# Nanobody variants against a fructose-2,6-bisphosphatase

The target is a fructose-2,6-bisphosphatase from Alphaproteobacteria, possibly a single domain of it.

Target sequence: MRLIYFSHPEVVIDPAVPVPDWSLTAPGRARLAPLVALGWPGDGVRIVASPERKAQETAAALGRPFVTDPETGEIDRSSTGYLPAAEHERQADLLFAHPQDSANGWERAVDAQARMVAALARHGAGGDLLFVGHGAVGTLLWCHVSGRPIARAEDQPRGGCVWMAEGDQGGWRPLHPWRPVEALD

Starting nanobody: QVQLQESGGGLVQPGGSLRLSCAASGFTFSDNDMYWVRQAPEKGLEWVSTIDAGKNTTYYKESVKGRFTVSRDNAKNTLYLQMNSLKPEDAAQYYCATRAQVGSVPGYNYRGQGTQVTVSS

Folding the sequences together gives this model.
């Protein structure tokens, strides 16, 4: 079976709005048009979306039935909320560099990876699967399925990227790492 | 039953123009986004353009932006693609497409039979 992970495209950053409630930008939403026009990810692929608004908007725009799994949200960073770009990048570096530690109250990378692996176990028995979610937790799941250590080098280059693997609960074989949706064949 | 019928393809020289049409039936045309996709020999299906249902907002693949114009006539249930400054790489079978829910059936991608665009000197 195929395992597909799709991170939401660009969001409107608004410090006055809680991070889980941020919406896709108009340019980010427009990046979905080729996928919709081509019928991606294909009939028969089951879709599981993160509960956060940007992931819900991304899954909804694909125009296919999907279910929501509350355990597939991004890193819980409610301890800091919004951070300016440079500070956010430093926190993300710490998250990946020290996966067993919490910096400034953020969810530990190992805990987020564990809940994503559990989500894969809950959904991974029924055929081809697409997760619609986020960069950090998507990278943590990628590290698991590819057998790589948790590292920032595995992170996506930008929002709106896809990685793929094939296999089953007995073992996963990576097909490709993060690629922008524009680079999919 | 959803039906999409493309027309207007043909042979054109580089730099030339063509206007494609797509007659649609079997769904509420004005409620659905419409797409143009194309397929060249030995290549996969490629998105070209989208026009949304409600606001007539248009989107284009970067390589056709400024040369192609998508439009729709909701009164005639017809989608159009005006193709100007055609290049050899634009040669393909062109399809109009939509993702529509008909009755209780979940949304499906529907695509017509296509019309051939050939660009040669």
């Amino acid at each position: 079976m195929r395992l597909i992970y799709f991170s939401h495209p660009e969001v409107v950053i608004d410090p006055a709005v809680p991070v889980p409630d941020w919406s896709l930008t108009a340019p980010g939403r427009a990046r979905l048009a080729p996928l919709v026009a081509l019928g991606w990810p294909g009939d028969g692929v089951r879709i599981v979306a993160s509960p956060e608004r940007k992931a819900q908007e991304t899954a909804a725009a694909l125009g296919r039935p999907f279910v929501t799994d509350p355990e597939t949200g991004e890193i819980d960073r409610s301890s800091t909320g919004y951070l300016p770009a440079a500070e956010h990048e430093r926190q993300a570096d710490l998250l990946f560099a020290h996966p067993q530690d919490s910096a400034n109250g953020w969810e530990r990378a190992v805990d987020a990876q564990a809940r994503m692996v559990a989500a894969l176990a809950r959904h991974g028995a029924g055929g081809d699967l697409l997760f619609v979610g986020h960069g950090a937790v998507g990278t943590l799941l990628w590290c698991h399925v590819s057998g790589r250590p948790i590292a920032r080098a595995e992170d996506q280059p930008r929002g709106g990227c896809v990685w793929m693997a094939e296999g089953d609960q007995g073992g996963w074989r990576p097909l490709h790492p993060w690629r922008p949706v524009e680079a999919l064949d | 039953q959803v039906q999409l019928q493309e027309s207007g393809g043909g042979l054109v020289q580089p730099g030339g123009s063509l206007r494609l049409s797509c007659a649609a039936s079997g769904f509420t045309f004005s409620d659905n986004d419409m797409y143009w996709v194309r397929q060249a020999p030995e290549k996969g299906l490629e998105w070209v353009s989208t026009i949304d249902a409600g606001k007539n907002t248009t989107y284009y693949k970067e390589s056709v932006k400024g040369r192609f114009t998508v439009s729709r006539d909701n009164a005639k249930n017809t989608l159009y693609l005006q193709m100007n400054s055609l290049k050899p790489e634009d040669a393909a079978q062109y399809y109009c497409a939509t993702r529509a829910q008909v009755g209780s059936v979940p949304g499906y991608n529907y695509r017509g039979q296509g019309t051939q665009v050939t660009v040669s000197s």

The site on the target combines a nonpolar helical patch (A33, P34, V36, A37 and L38) with loop residues G39, D43, G63, R64 and P65. All structures and effects here come from a structure prediction model, and real binding may differ.

Numbering runs sequentially along each chain, without an antibody scheme, and residues belong to the nanobody unless marked as the target's. Each mutant is made from and compared with the reference, the best design so far.

## The middle of CDR3

P106E and G107E put two acidic side chains into CDR3. The starting design has no reliable pose, so the old residues have no assignable contacts. This mutant is predicted to bind worse and is set aside. Its placement is also uncertain, leaving the result unexplained.

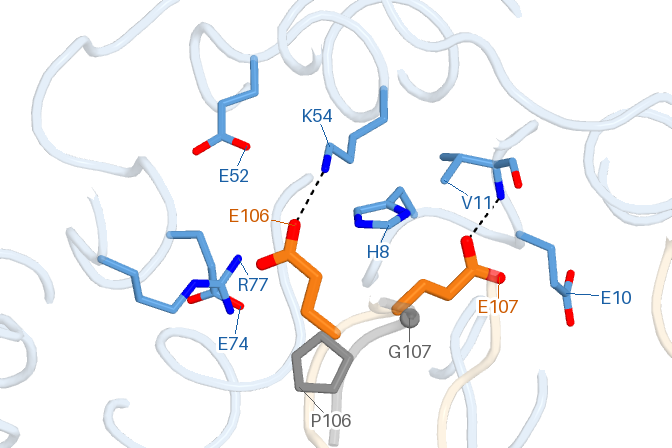
P106E and G107E near target H8, E10, V11, E52, K54, E74 and R77, with the old binder laid onto the new pose, old side chains gray, new ones orange and target residues blue. Throughout, dashed lines are the polar contacts of just the one model drawn; a bond that most other predictions lack is treated as absent in the text.

P106A replaces only the proline of the starting design. A weaker binder is expected, and P106 stays. Again there is no settled pose to suggest why.

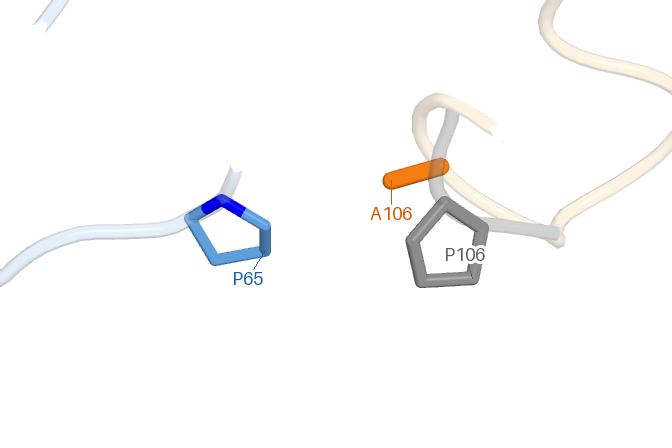
P106A with target P65.

G107S gives the neighboring glycine a small polar side chain. The mutant is predicted to bind better and becomes the reference. S107 only grazes target D43, so the gain may owe more to restraining a flexible loop than to that contact.

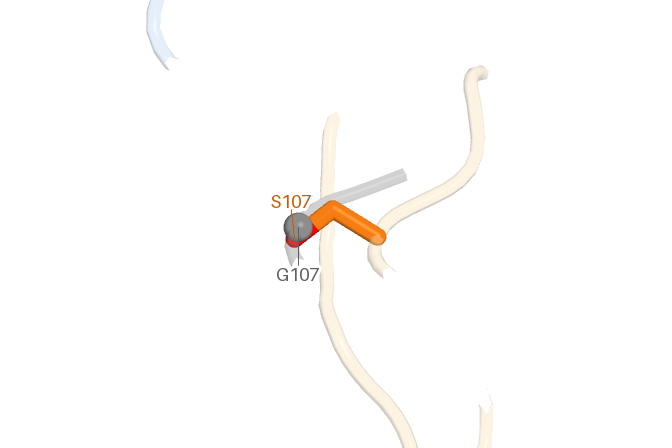
G107S, with no target residue near enough to draw.

## CDR3, CDR1 and the charged target loops

R99N and Y108R come together. R99 forms a salt bridge with target D43 but also lies against the like-charged target R64, while Y108 brushes target D43. The pair is expected to make a stronger binder, and both replacements carry forward.

N99 hydrogen-bonds to the backbone of target V36, and R108 rests against target D43. Elsewhere, N109 gains contact with target G39, and Y59 leaves target A30 and A33. Moving the arginine plausibly eases repulsion while keeping a positive charge near the aspartate, though neither replacement can be credited alone.

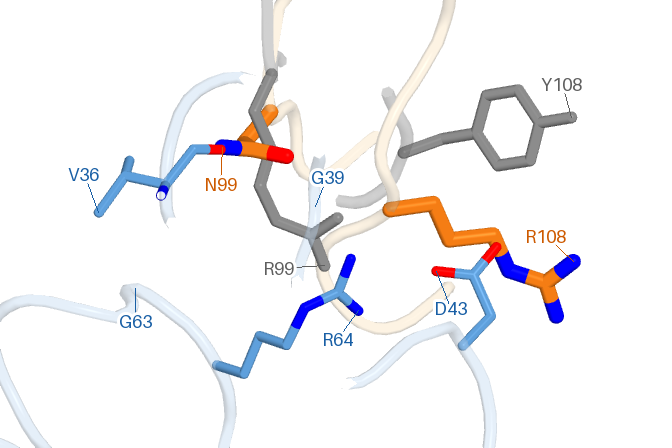
R99N and Y108R with target V36, G39, D43, G63 and R64.

Y35V and R108N replace the CDR1 tyrosine that covers target V36 and A37 and the arginine beside target D43. Predicted binding is far worse, so the reference stands. The nanobody no longer has a dependable pose, which could reflect the loss of either contact or both.

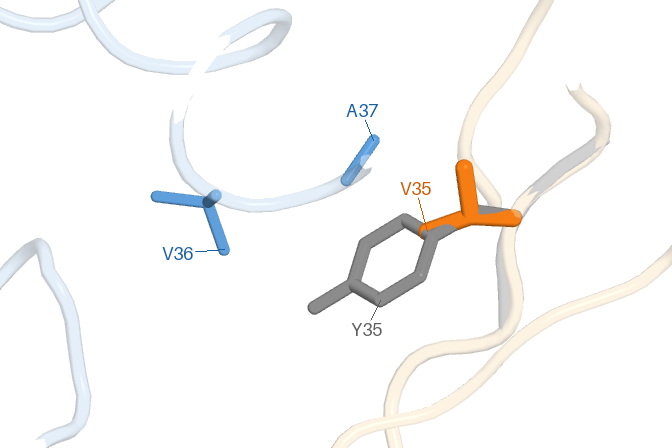
Y35V laid onto the reference pose, with target V36 and A37.

The next mutant combines K55G in CDR2 with S104N, S107V and N109T. K55 and S104 have no consistent partner, and S107 skims target G63 and R64. N109 lies against target G39 and hydrogen-bonds to the backbone of target A37. This mutant is predicted to bind far better, and all four replacements enter the reference.

V107 packs against target R64. T109 keeps the contact with target G39, makes a backbone hydrogen bond to target D43 and hydrogen-bonds to target R64, as N99 now does too. G55 and N104 make no lasting contact. Positions 107 and 109 are therefore the likelier contributors, perhaps because compact, branched side chains steady the loop around the target arginine, but their effects are not isolated.

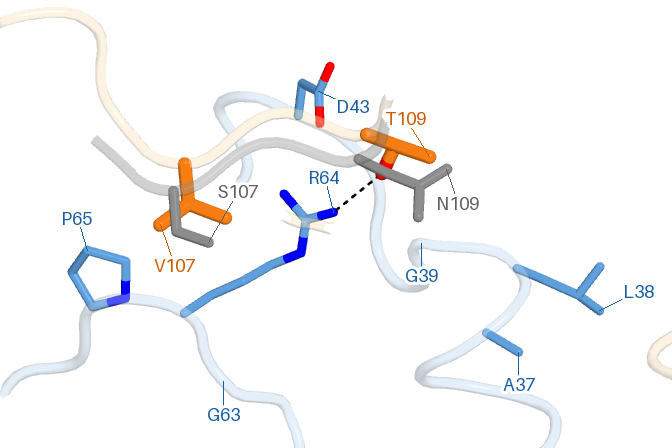
N109T and S107V with target A37, L38, G39, D43, G63, R64 and P65.

N99R, Q101R, N104S and T109S alter both hydrogen-bond partners of target R64, along with two residues, Q101 and N104, that lack steady contacts. A far weaker binder is expected, and none is kept. R99 regains the salt bridge to target D43 and lies against target V36 and R64, bringing like charges together. S109 barely reaches target G39 and D43, and V107 and R108 lose their packing. The salt bridge apparently cannot repay these losses.

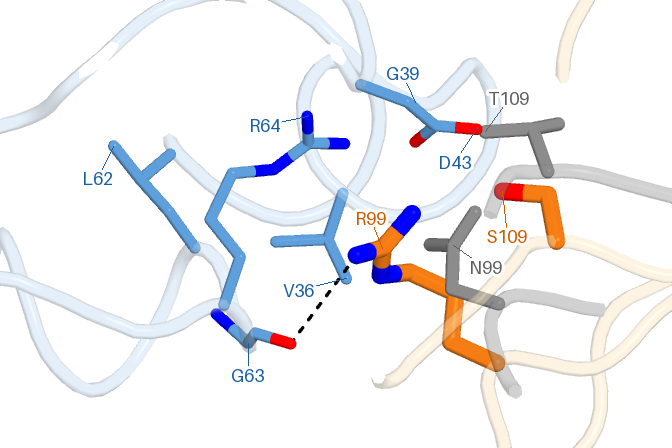
N99R and T109S with target V36, G39, D43 and R64.

Y35F, T50S, N99R and V107Y span both parts of the site. On the helix, Y35 covers target V36 and A37, and T50 of CDR2 brushes target A33 and A37; N99 and V107 both engage target R64. The mutant is predicted to bind far worse and is dropped.

F35 and S50 preserve the old contacts, and Y107 lies across target R64 and P65. R99 again trades hydrogen bonds for a salt bridge beside a like charge, while V37, R108 and T109 lose packing on target L38, D43 and G39, respectively. The CDR3 replacements look the likelier cause.

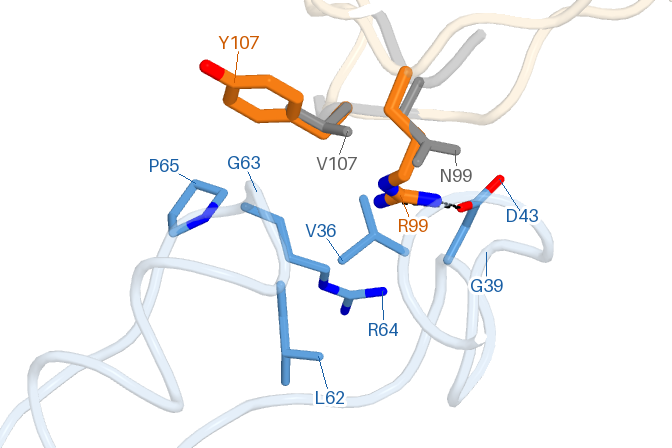
N99R and V107Y with target V36, D43, R64 and P65.

N99R and T109S now appear as a pair, replacing the residues that hydrogen-bond to target V36, D43 and R64. The expected result is a far weaker binder than the reference. R99 sits against target R64, S109 makes only glancing contact, and V37 and V107 lose their packing. These two replacements thus suffice for a large predicted loss without Q101R or N104S, probably by dismantling the hydrogen-bond network.

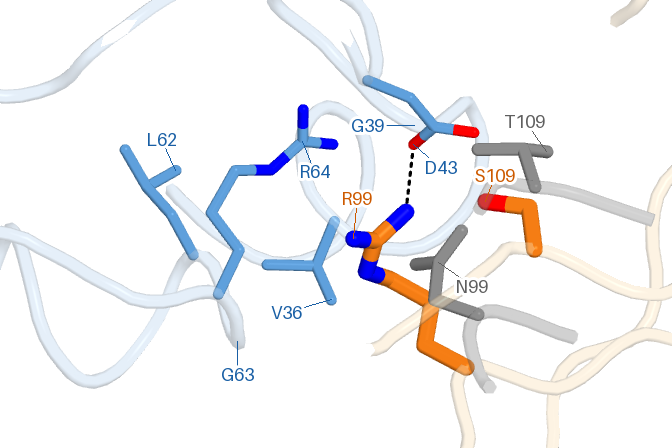
N99R and T109S with target V36, G39, D43, L62, G63 and R64.

## The helical patch and its neighboring loops

Y35R alone exchanges the ring over target V36 and A37 for a long, charged side chain. It is predicted to bind far worse, and Y35 stays. No clear pose emerges, consistent with a nonpolar patch that suits a flat ring better than a charge.

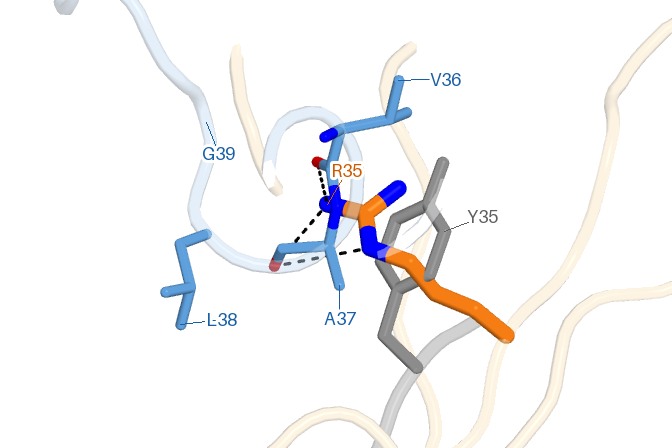
Y35R with target V36, A37, L38 and G39.

R108T shortens and neutralizes the residue resting on target D43. This single replacement is expected to give a far weaker binder and is not kept. The nanobody adopts a different pose in which T108 has no stable partner. Arginine's reach and charge may help orient the loop.

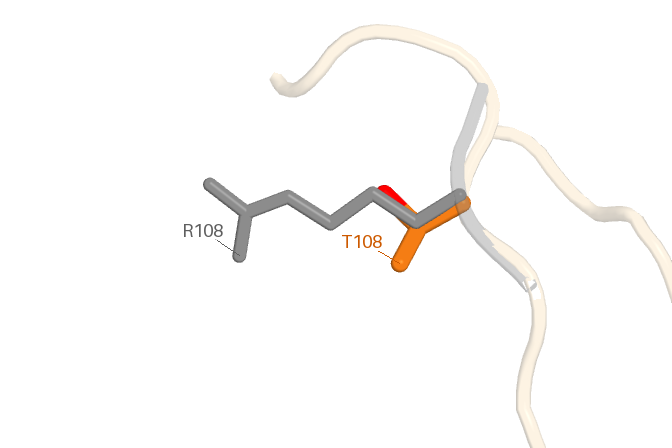
R108T with the old binder laid onto the new pose and no target residue near enough to draw.

Y35F, T50Y, N99Q and V107M change two residues facing target A37 and two that engage target R64. Binding is predicted to be far worse than for the reference, and the pose becomes uncertain. Extra bulk at 50, 99 and 107 may spoil the fit, but there are no reliable contacts to confirm it.

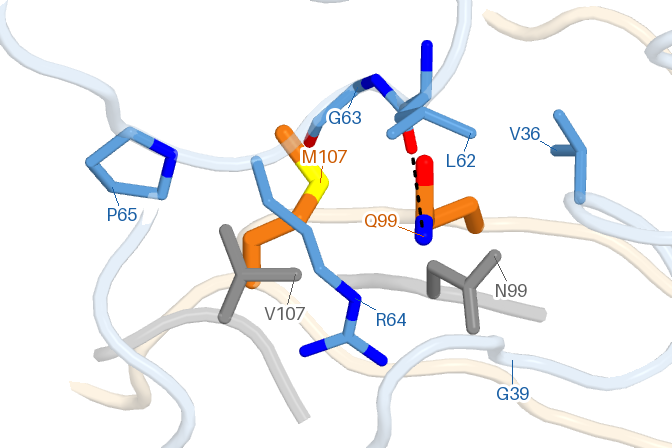
N99Q and V107M with target V36, G39, R64 and P65.

T50W, V107W, R108K and T109E replace a light contact with the helix and the CDR3 stretch that holds target G39, D43 and R64. The mutant is expected to be a far weaker binder and is set aside. It cannot be placed with confidence. Two large rings may be hard to accommodate, although any of the four replacements could contribute.

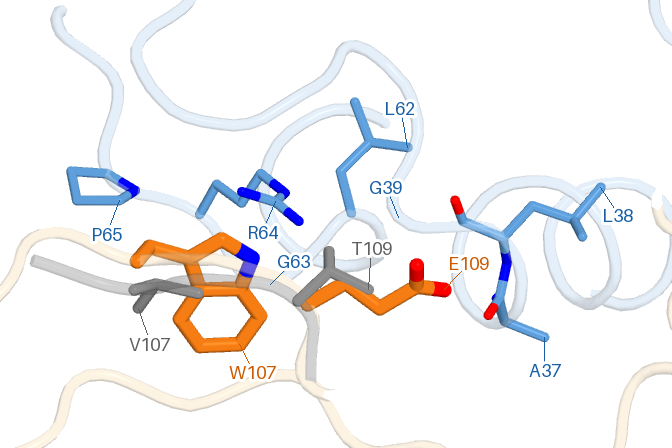
V107W and T109E laid onto the reference pose, with target A37, G39, R64 and P65.

N99R and T109Q lengthen both residues that hydrogen-bond to target R64. The pair is predicted to bind far worse, leaving the reference unchanged. R99 lies against target R64, this time without a salt bridge, and Q109 bonds to the backbone of target A37 instead. R108 leaves target D43. New packing by W47 on target L38 and Y59 on target A30 seems too little to offset the repulsion and lost bonds.

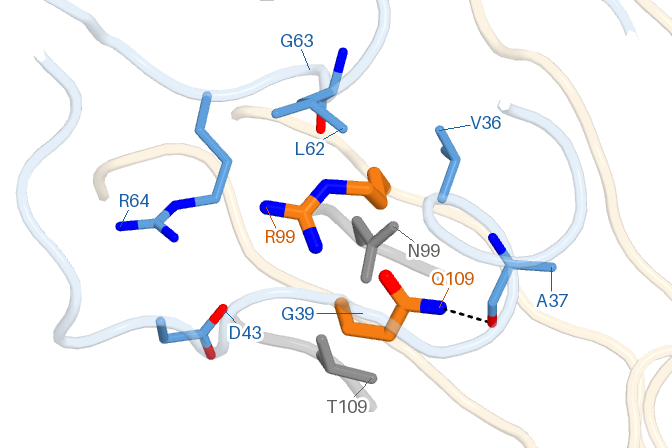
N99R and T109Q with target V36, A37, G39, D43 and R64.

## CDR1 and CDR2 against the helix

T50Y alone enlarges the residue that lightly touches target A33 and A37. A far weaker binder is expected, so T50 remains. Y50 packs against target A30 and A33, and the pose shifts. Nanobody D33 gains a salt bridge with target R29, but N99 loses both hydrogen bonds and V37 leaves target L38. The ring appears to win contacts along the helix at the expense of more useful ones.

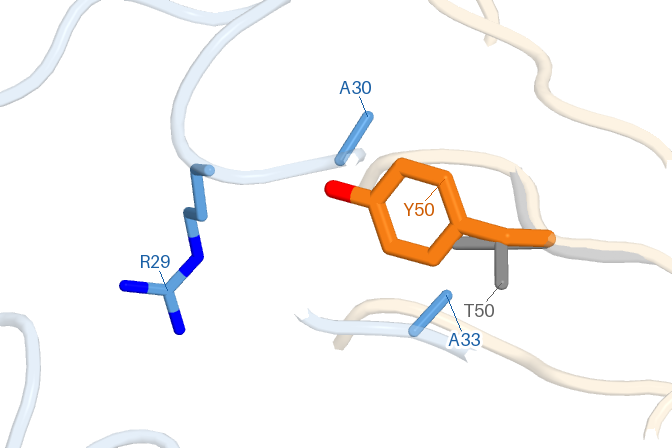
T50Y with target R29, A30 and A33, the old binder laid onto the new pose.

Y35L offers target V36 and A37 an aliphatic side chain in place of the ring. The mutant is predicted to bind far worse and is dropped. It has no well-defined pose, which suggests that hydrophobicity is not enough here without tyrosine's size or shape.

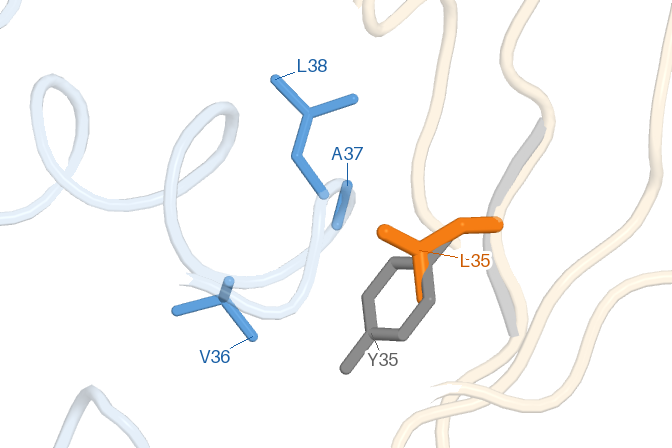
Y35L laid onto the reference pose, with target V36, A37 and L38.

Y35M, T50N, N99L and R108S replace two contacts with the helix, the link between target V36 and R64, and the arginine on target D43. Compared with the reference, this is expected to be a far weaker binder. Its pose is unresolved. Leucine cannot make asparagine's side-chain hydrogen bonds, but the single mutants at 35 and 108 point to other possible causes.

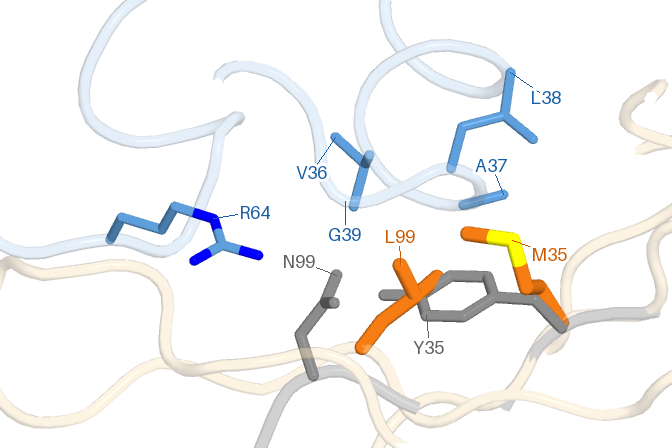
N99L and Y35M laid onto the reference pose, with target V36, A37, L38, G39 and R64.

Y35A and N99Y remove the ring over target V36 and A37 and add one where asparagine bonds to target V36 and R64. Predicted binding is far worse, and neither is kept. No trustworthy pose remains, so a ring at 99 apparently cannot stand in for the one at 35.

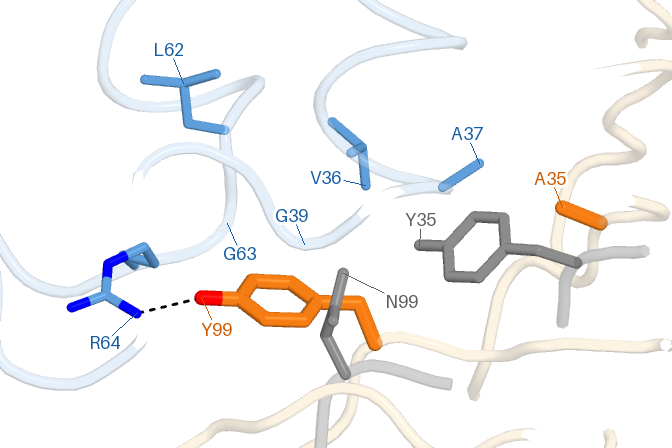
N99Y and Y35A with target V36, A37, G39 and R64.

## The whole interface

The best design carries K55G, R99N, S104N, G107V, Y108R and N109T. It is predicted to bind far better than the start, with a confidently modelled interface.

Final nanobody: QVQLQESGGGLVQPGGSLRLSCAASGFTFSDNDMYWVRQAPEKGLEWVSTIDAGGNTTYYKESVKGRFTVSRDNAKNTLYLQMNSLKPEDAAQYYCATNAQVGNVPVRTYRGQGTQVTVSS

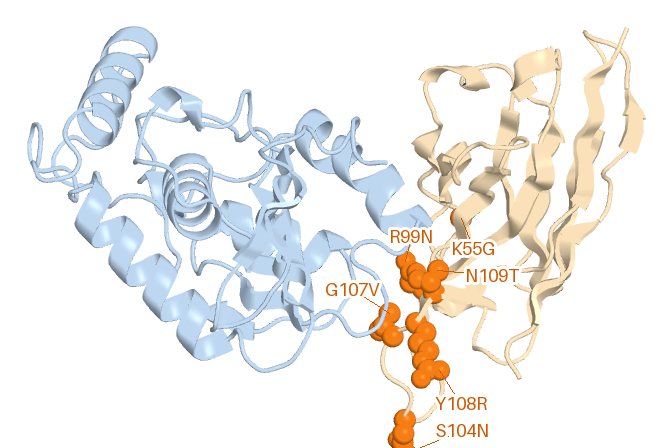
The final complex, with the target pale blue, the nanobody pale orange and side chains that differ from the start as orange spheres.

On the helix, the predictions favor broad nonpolar packing. Y35 covers target V36 and A37, framework V37 and L45 meet target L38, and W47 lies over target A33, P34 and A37. Position 35 appears to need an aromatic ring; phenylalanine can keep the packing but is never tested alone. A small residue at 50 seems to preserve the pose.

At the loops, the predictions favor short, neutral hydrogen-bonding residues at 99 and 109 (asparagine and threonine), a compact valine at 107 against target R64, and arginine at 108 beside target D43. They argue against a nonaromatic residue at 35, a bulky ring at 50, a short side chain at 108 and, on evidence from combined replacements only, a positive charge at 99 next to target R64.